The starting design, a helical minibinder of 63 residues, lay against a DUF86 domain-containing protein from Gammaproteobacteria, mainly through its third and fourth helices. Nothing here was measured: all structures and binding outcomes were computational predictions.

Target sequence: MDDTYIFSLREHLAGLKSELQGLTEITEERVLSRYEYRASERTLQVLIEACIGIAKHWCYALNKVAPADAYSAFEKLSQQGVESVNEVPWRKIIGMRNALVHDYLNIEPEIIRAVIKKATYSALFDFAESGLNQLEKIFNR

Starting binder sequence: MSYSKEEREIARRFLEAVLRGKAEELLPKIDPSSKVHQNVNALLAFPLDDEDFEKVLRRFINR

Predicted complex (target, then binder):
């Protein structure tokens, strides 16, 4: 991972944040349309995937060994004293991503609507931005 | 979306657990492929409040 990749990922996150915040603003005025709801689901899925990717790169940067899977990356970071990892229940987040990918009809729309309305996705951006800051410091040593 | 008798029973167990503050304790005891499990997991992941929990769980019970 190099500075060009970190920059690209920051731009990607900024785009996701702008989209989700725009959707949150809509919910202050009206119910999301069917298309806006689907955009919410996809953007949340992509955000979770970005967080997983950041966690895997971070774990590799600290350990020089690739993590076995998404959750093991977060678990290893927690074991190594990365406190920001403990602020989000990553096993549950990964479980939700898996449901959205494999069983998309099983998730009640009210959950996605509540996440958007209450902006509880913000914690994922906090993790992602913290992770990129740490990765940047590691590569600038 | 219509739900099986099994999923409705699971939803009733979670509703009782939420009322006692025990939803997180119950979650690992339920089959992770259950629709109710997936929804309770999602409610806990982004943490949403008891009002959101009750709203979602009653849809399973009443559908």
């Amino acid at each position: 991972m190099d500075d060009t990749y970190i920059f690209s990922l920051r731009e990607h996150l900024a785009g996701l944040k702008s989209e989700l915040q725009g959707l949150t603003e809509i919910t202050e005025e009206r119910v999301l349309s069917r298309y806006e709801y689907r955009a919410s689901e996809r953007t949340l899925q992509v955000l979770i995937e970005a967080c997983i990717g950041i966690a895997k790169h971070w774990c590799y940067a600290l350990n020089k060994v690739a993590p076995a899977d998404a959750y093991s990356a977060f678990e290893k970071l927690s074991q190594q004293g990365v406190e920001s990892v403990n602020e989000v229940p990553w096993r549950k987040i990964i479980g939700m991503r898996n449901a959205l990918v494999h069983d998309y009809l099983n998730i009640e729309p009210e959950i996605i609507r509540a996440v958007i309305k209450k902006a509880t996705y913000s914690a994922l951006f906090d993790f992602a931005e913290s992770g990129l800051n740490q990765l940047e410091k590691i590569f600038n040593r | 979306m219509s739900y099986s008798k099994e999923e409705r029973e699971i939803a009733r167990r979670f509703l009782e657990a939420v009322l006692r503050g025990k939803a997180e304790e119950l979650l690992p005891k339920i089959d992770p492929s259950s629709k109710v499990h997936q929804n309770v997991n999602a409610l806990l992941a982004f943490p949403l409040d008891d009002e959101d929990f009750e709203k979602v769980l009653r849809r399973f019970i009443n559908r």

On the binder's third helix, Ala42, Leu43, Ala45 and Phe46 covered a nonpolar patch that included target Ile93, Met96, Ile111 and Val115, while Gln38 and Asn39 hydrogen-bonded to the target loop around Asn106. Salt bridges reached target Lys92, Glu108, Glu110 and Lys118. Each step made substitutions in the reference, meaning the best binder so far, and they were carried forward only if the prediction improved.

## Step 1: Positions 46 and 55

With methionine in place of Phe46 and arginine in place of Lys55, predicted affinity fell sharply. Phe46 had touched a broad target surface including Met96, Val115 and Tyr121, and Lys55 had paired with target Glu110. The variant could not be placed reliably, leaving its contacts and the cause unknown.

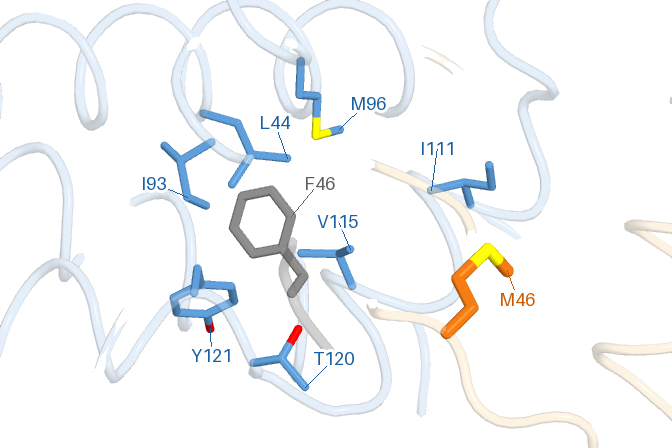
Methionine in place of Phe46, with the old side chain gray, the new one orange, and target residues including Met96, Val115 and Tyr121 blue. Each close-up shows one of several predicted models, with close polar atoms joined by dashes; the discussion ignores those that don't recur across predictions.

## Step 2: Positions 27, 44 and 52

Lysine in place of Leu27, phenylalanine in place of Leu44 and tyrosine in place of Asp52 left the modelled hold much looser. No dependable complex emerged. Tyrosine could not reproduce Asp52's salt bridge to target Lys118, and the new lysine may have repelled target Lys92, which both leucines had bordered.

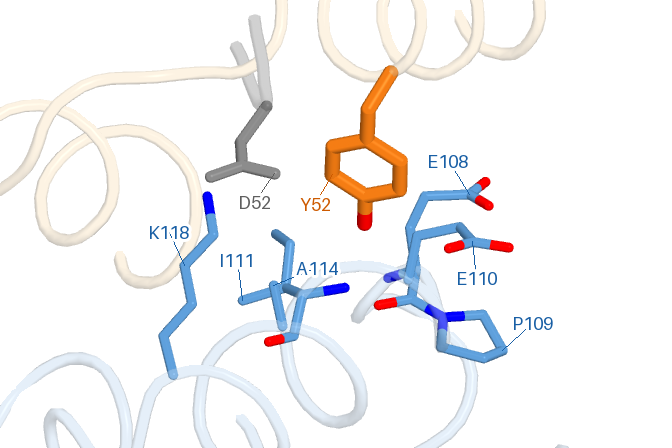
Tyrosine in place of Asp52, with target Glu110, Ala114 and Lys118.

## Step 3: Positions 7 and 23

With aspartate in place of Glu7 and valine in place of Ala23, the computed complex seemed more tightly bound, and this design became the reference. Neither position, in the first and second helices respectively, made steady target contact before or after, so the contacts did not explain the gain.

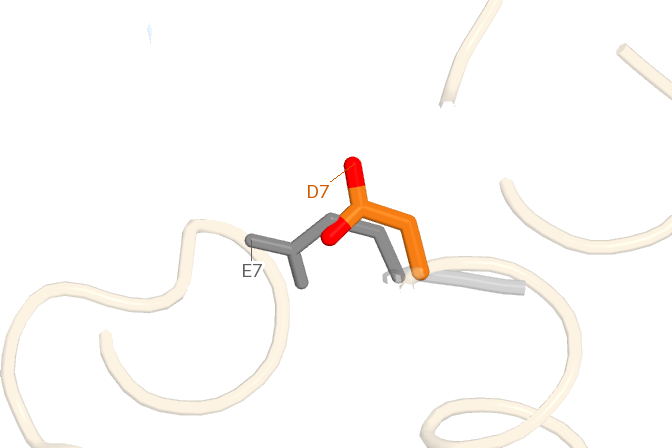
Aspartate in place of Glu7, with no target residue near enough to draw.

## Step 4: Positions 46 and 48

The predicted outcome for proline in place of Phe46 and glutamine in place of Leu48 was a large loss. Leu48 had rested on target Ile111, Ala114 and Val115. The variant's position was uncertain, but both substitutions removed nonpolar bulk, and proline may have distorted the end of the third helix.

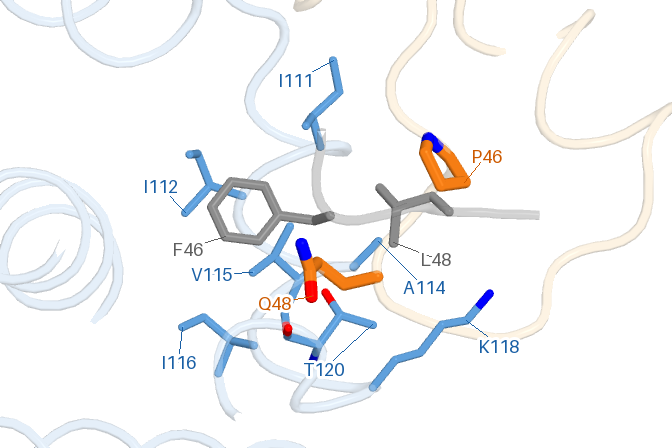
Proline and glutamine in place of Phe46 and Leu48, with target Ile111, Val115 and Thr120.

## Step 5: Positions 38, 46 and 63

Given isoleucine in place of Gln38, methionine in place of Phe46 and glutamine in place of Arg63, expected affinity dropped steeply. The binder shifted, and none of the new residues held a steady contact. Gone were Phe46's packing, Gln38's hydrogen bond to target Asn106 and Arg63's salt bridge to target Glu108. Binder Asn39 and Asn41 also lost bonds to the target backbone.

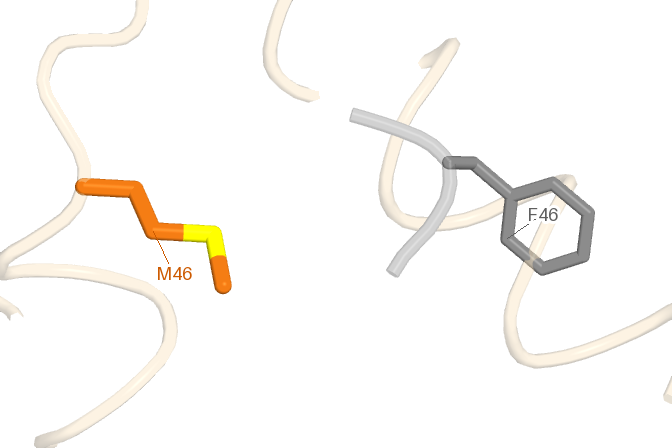
Methionine in place of Phe46, with no target residue within drawing range.

## Step 6: Positions 39, 46 and 55

Glutamine in place of Asn39, methionine in place of Phe46 and arginine in place of Lys55 left the predicted grip far weaker. Gln39 kept its predecessor's contacts, and Arg55 formed a salt bridge with target Glu110. Met46 touched the same residues as the ring but lost the backbone hydrogen bond to target Thr120. That loss, with those of binder Lys35 and Gln38 at target Asn106, may have outweighed the new bridge.

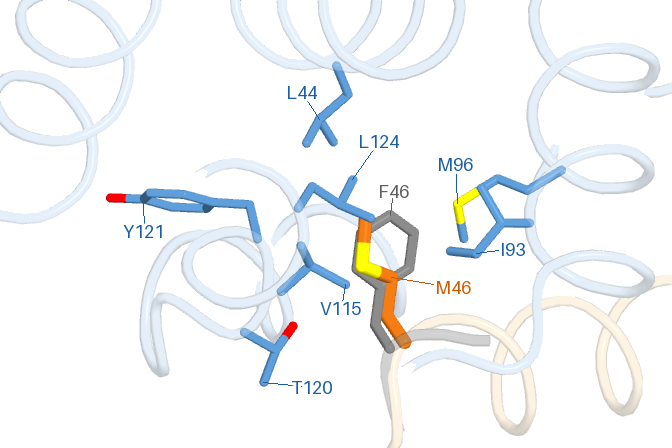
Methionine in place of Phe46, with target Ile93, Met96, Thr120 and Leu124.

## Step 7: Positions 3 and 46

With leucine in place of both Tyr3 and Phe46, the modelled complex seemed far more loosely bound. Its geometry was unreliable. Leucine lacked a hydroxyl to repeat Tyr3's hydrogen bond to target Glu108, and may have fitted Phe46's site poorly.

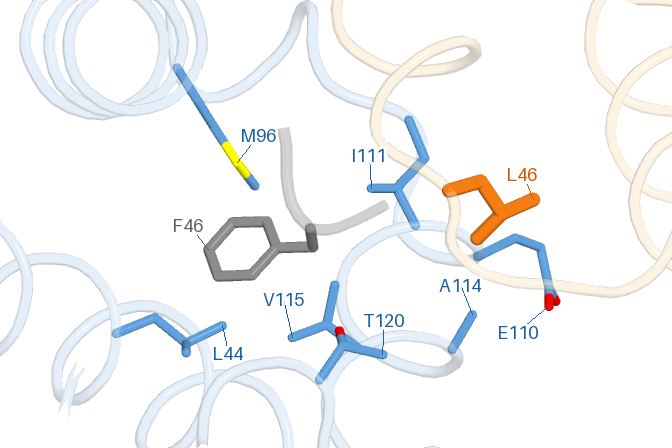
Leucine in place of Phe46, with target Met96, Val115 and Thr120.

## Step 8: Positions 27, 38 and 55

The computed result for histidine in place of Leu27, isoleucine in place of Gln38 and arginine in place of Lys55 was a heavy loss. Gln38 had hydrogen-bonded to target Asn106, whereas the other two only grazed the target in this reference. Without a credible placement, no single substitution could be blamed.

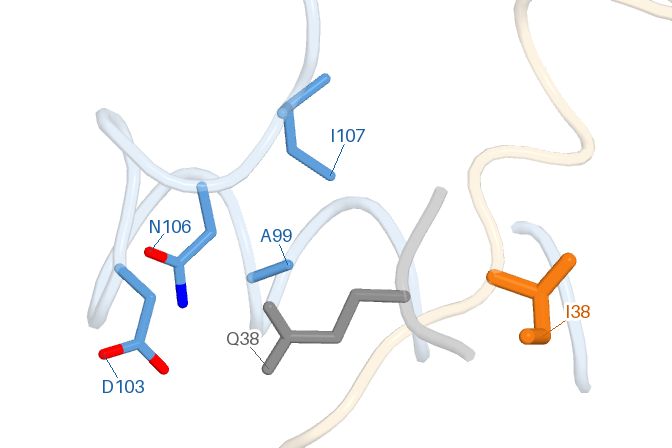
Isoleucine in place of Gln38, with target Ala99, Asp103 and Asn106.

## Step 9: Positions 24, 48 and 56

With lysine in place of Glu24, glutamine in place of Leu48 and histidine in place of Val56, predicted affinity decreased greatly. The new contacts could not be established. Charge reversal probably turned the attraction to target Lys92 into repulsion, while more polar residues replaced two that had covered target Ile111.

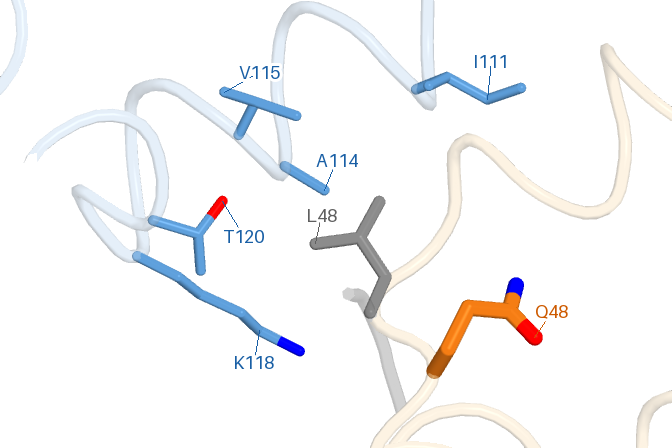
Glutamine in place of Leu48, with target Ile111, Ala114 and Val115.

## Step 10: Positions 42, 56 and 60

Proline in place of Ala42, lysine in place of Val56 and methionine in place of Phe60 greatly loosened the computed hold. No clear binding mode remained. Ala42 had nestled against target Met96 and Ile111, and the other two against target Glu108. Proline may have disrupted the third helix, and lysine may have brought charge onto nonpolar target Ile111.

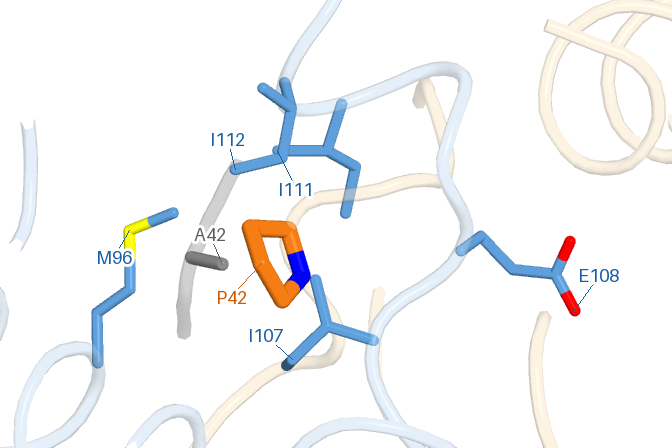
Proline in place of Ala42, with target Met96, Ile107 and Ile111.

## Step 11: Positions 46, 47 and 55

With methionine in place of Phe46, lysine in place of Pro47 and arginine in place of Lys55, the predicted complex seemed tighter, and all three were retained. Where Pro47 had merely brushed target Thr120, Lys47 hydrogen-bonded to the backbone of target Glu87. Met46 no longer reached target Ile93 or Leu124 but kept the backbone bond to target Thr120, and Arg55 scarcely met target Glu110.

The same methionine and arginine had fared badly in steps 1 and 6, suggesting that replacing the rigid proline helped accommodate them. Those variants also differed elsewhere, so this remained an inference.

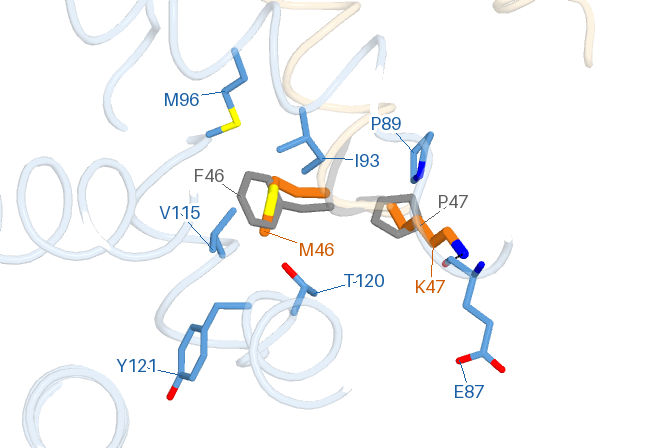
Methionine and lysine in place of Phe46 and Pro47, with target Glu87, Met96 and Thr120.

## Step 12: Positions 3, 27 and 52

The modelled outcome for lysine in place of Tyr3, histidine in place of Leu27 and glutamate in place of Asp52 was a large loss. Tyr3 had bonded to target Glu108 and Asp52 to target Lys118, while Leu27 was marginal. The new charges suited those partners in principle, and with no trustworthy structure the loss went unexplained.

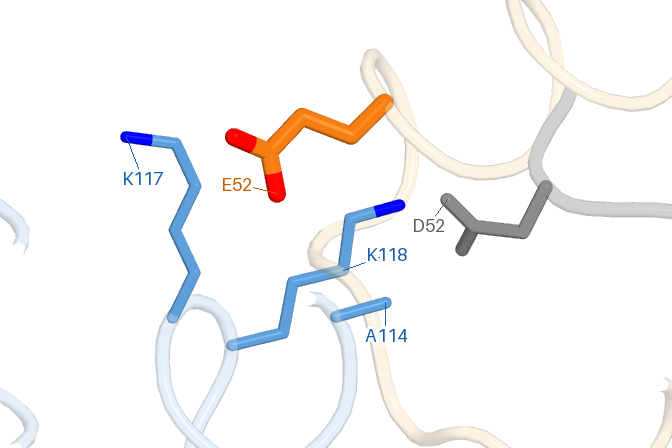
Glutamate in place of Asp52, with target Ala114, Lys117 and Lys118.

## Step 13: Positions 52, 56 and 60

Given asparagine in place of Asp52, methionine in place of Val56 and leucine in place of Phe60, expected affinity fell steeply. The binder found no definite seat. These fourth-helix changes removed a charge paired with target Lys118 and may have disturbed packing against target Glu108 and Ile111.

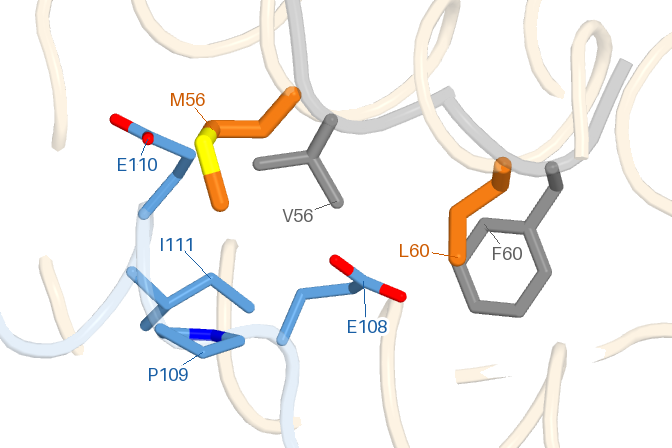
Methionine and leucine in place of Val56 and Phe60, with target Glu108 through Ile111.

## Step 14: Positions 3, 24 and 43

Phenylalanine in place of Tyr3, tryptophan in place of Glu24 and proline in place of Leu43 left the predicted hold far looser. The arrangement was unresolved. The groups that had bonded to target Glu108 and Lys92 were gone, and proline probably strained the helix where Leu43 had met target Ile111.

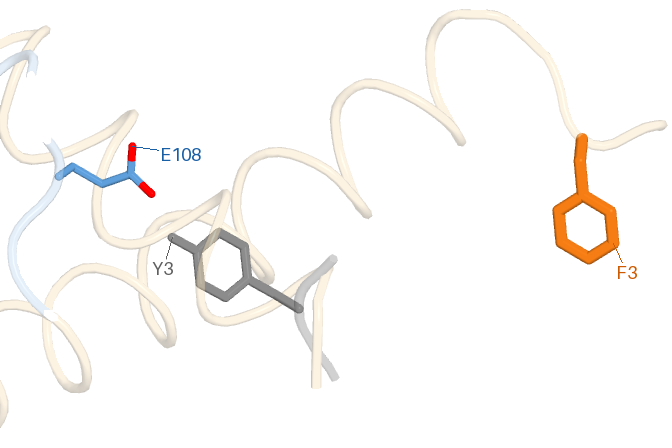
Phenylalanine in place of Tyr3, with target Glu108.

## Step 15: Positions 38, 39 and 60

With isoleucine in place of Gln38, glutamine in place of Asn39 and isoleucine in place of Phe60, the computed complex seemed more tightly bound, giving a new reference. Ile38 traded a hydrogen bond to target Asn106 for nonpolar contact with target Leu105. Gln39 preserved the bonds to the backbone of target Asn106 and Glu108, while Ile60 largely withdrew from the latter.

Binder Met1, Tyr3 and Arg59 gained packing, and Lys35 lost it. Since Ile38 and Gln39 had each appeared in poorer variants, the benefit probably depended on context.

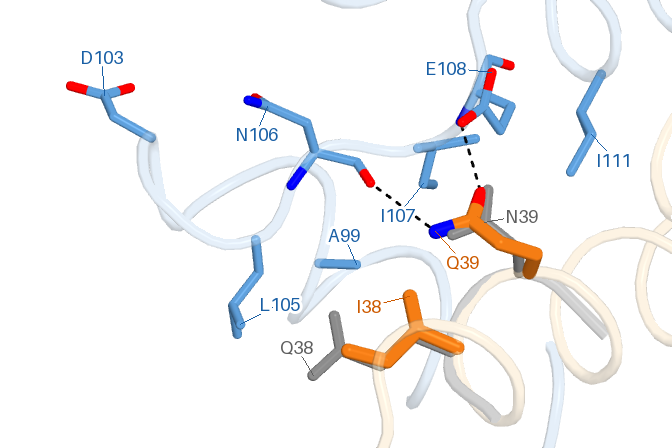
Isoleucine and glutamine in place of Gln38 and Asn39, with target Leu105, Asn106 and Glu108.

## Step 16: Positions 39, 44 and 46

The predicted result for aspartate in place of Gln39, phenylalanine in place of Leu44 and glutamine in place of Met46 was a severe loss. No reliable contacts were obtained, including where Leu44 had met target Lys92. Aspartate lacked the amide donor suited to the target loop's backbone, and glutamine was probably too polar for target Met96 and Val115.

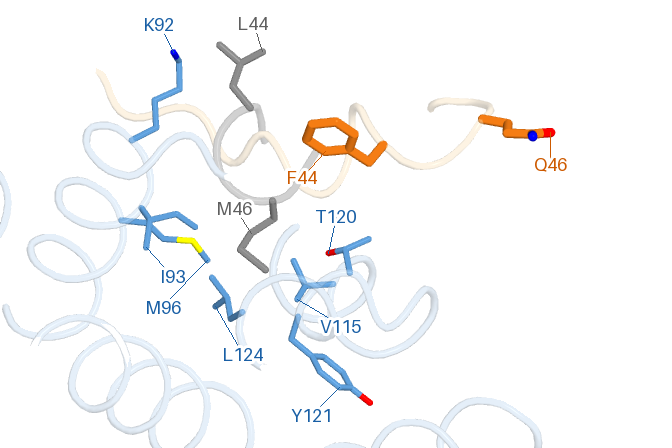
Phenylalanine and glutamine in place of Leu44 and Met46, with target Lys92, Met96 and Val115.

## Step 17: Positions 24, 43 and 46

With aspartate in place of Glu24, phenylalanine in place of Leu43 and lysine in place of Met46, computed affinity decreased sharply. The binder's placement was doubtful. Lysine may have put charge into the nonpolar patch, aspartate may have fallen short of target Lys92, and phenylalanine may have crowded target Ile111.

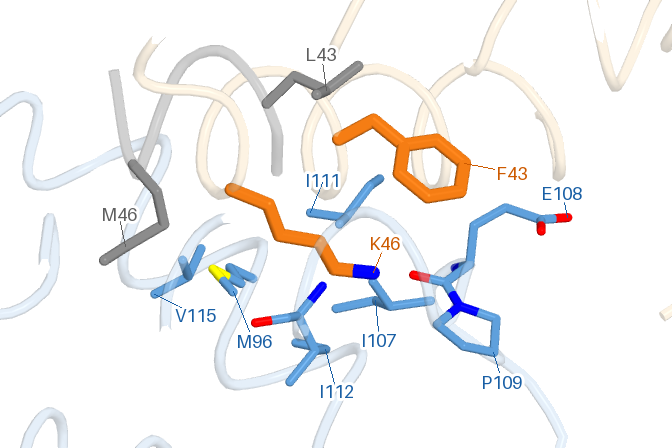
Phenylalanine and lysine in place of Leu43 and Met46, with target Met96, Ile111 and Val115.

## Step 18: Positions 38, 39 and 55

Glutamate in place of Ile38, arginine in place of Gln39 and glutamine in place of Arg55 left the modelled grip much weaker. No convincing complex formed. Glutamate presumably suited target Leu105 less than isoleucine had, arginine may have been too long for the loop's backbone bonds, and glutamine could not keep the salt bridge that Arg55 by then made with target Glu110.

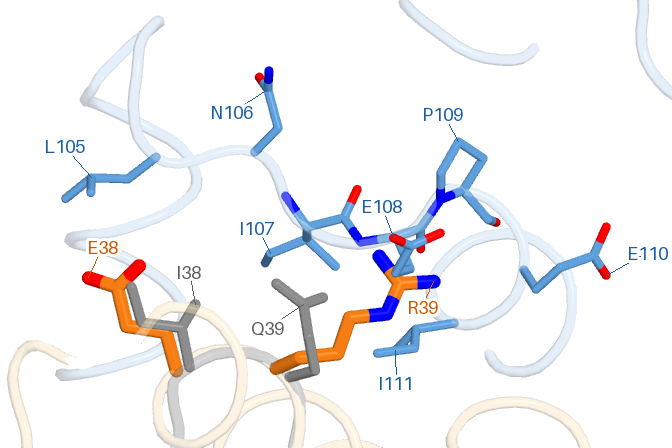
Glutamate and arginine in place of Ile38 and Gln39, with target Leu105, Asn106 and Glu108.

## What the predictions favored

The best design came from step 15 and was predicted to bind far better than the start. It carried Asp7, Val23, Ile38, Gln39, Met46, Lys47, Arg55 and Ile60.

Final binder sequence: MSYSKEDREIARRFLEAVLRGKVEELLPKIDPSSKVHIQVNALLAMKLDDEDFERVLRRIINR

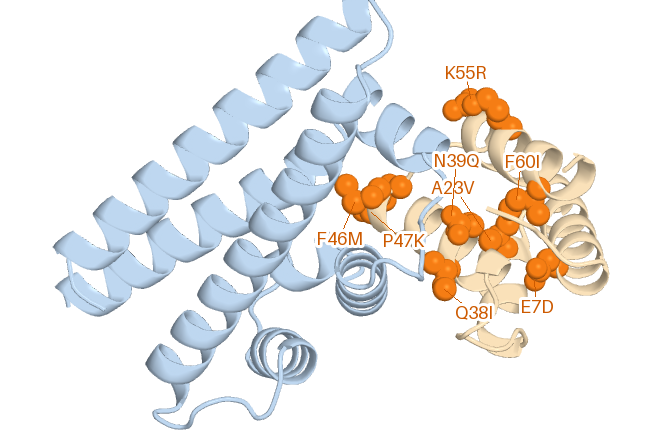
The final complex, with the target pale blue, the binder pale orange and side chains differing from the start as orange spheres.

Because substitutions always came in groups, preferences at single positions were inferred. The predictions favored a nonpolar center over target Met96, Ile111 and Val115: small residues at binder positions 42 and 45, aliphatic ones at 43, 48 and 56, and phenylalanine or methionine at 46, the latter succeeding only alongside Lys47. They also favored keeping position 46's backbone bond to target Thr120 and an amide at 39 for the target loop's backbone, with isoleucine at 38 useful in the final combination.

Around that center, favored binders kept Tyr3 for target Glu108, acids at 24, 49 and 52 for target Lys92 and Lys118, and bases at 55, 59 and 63 for target Glu108 and Glu110. The predictions argued against combinations that put proline in the third helix, added polarity or charge to the nonpolar center, or removed or reversed the surrounding charges.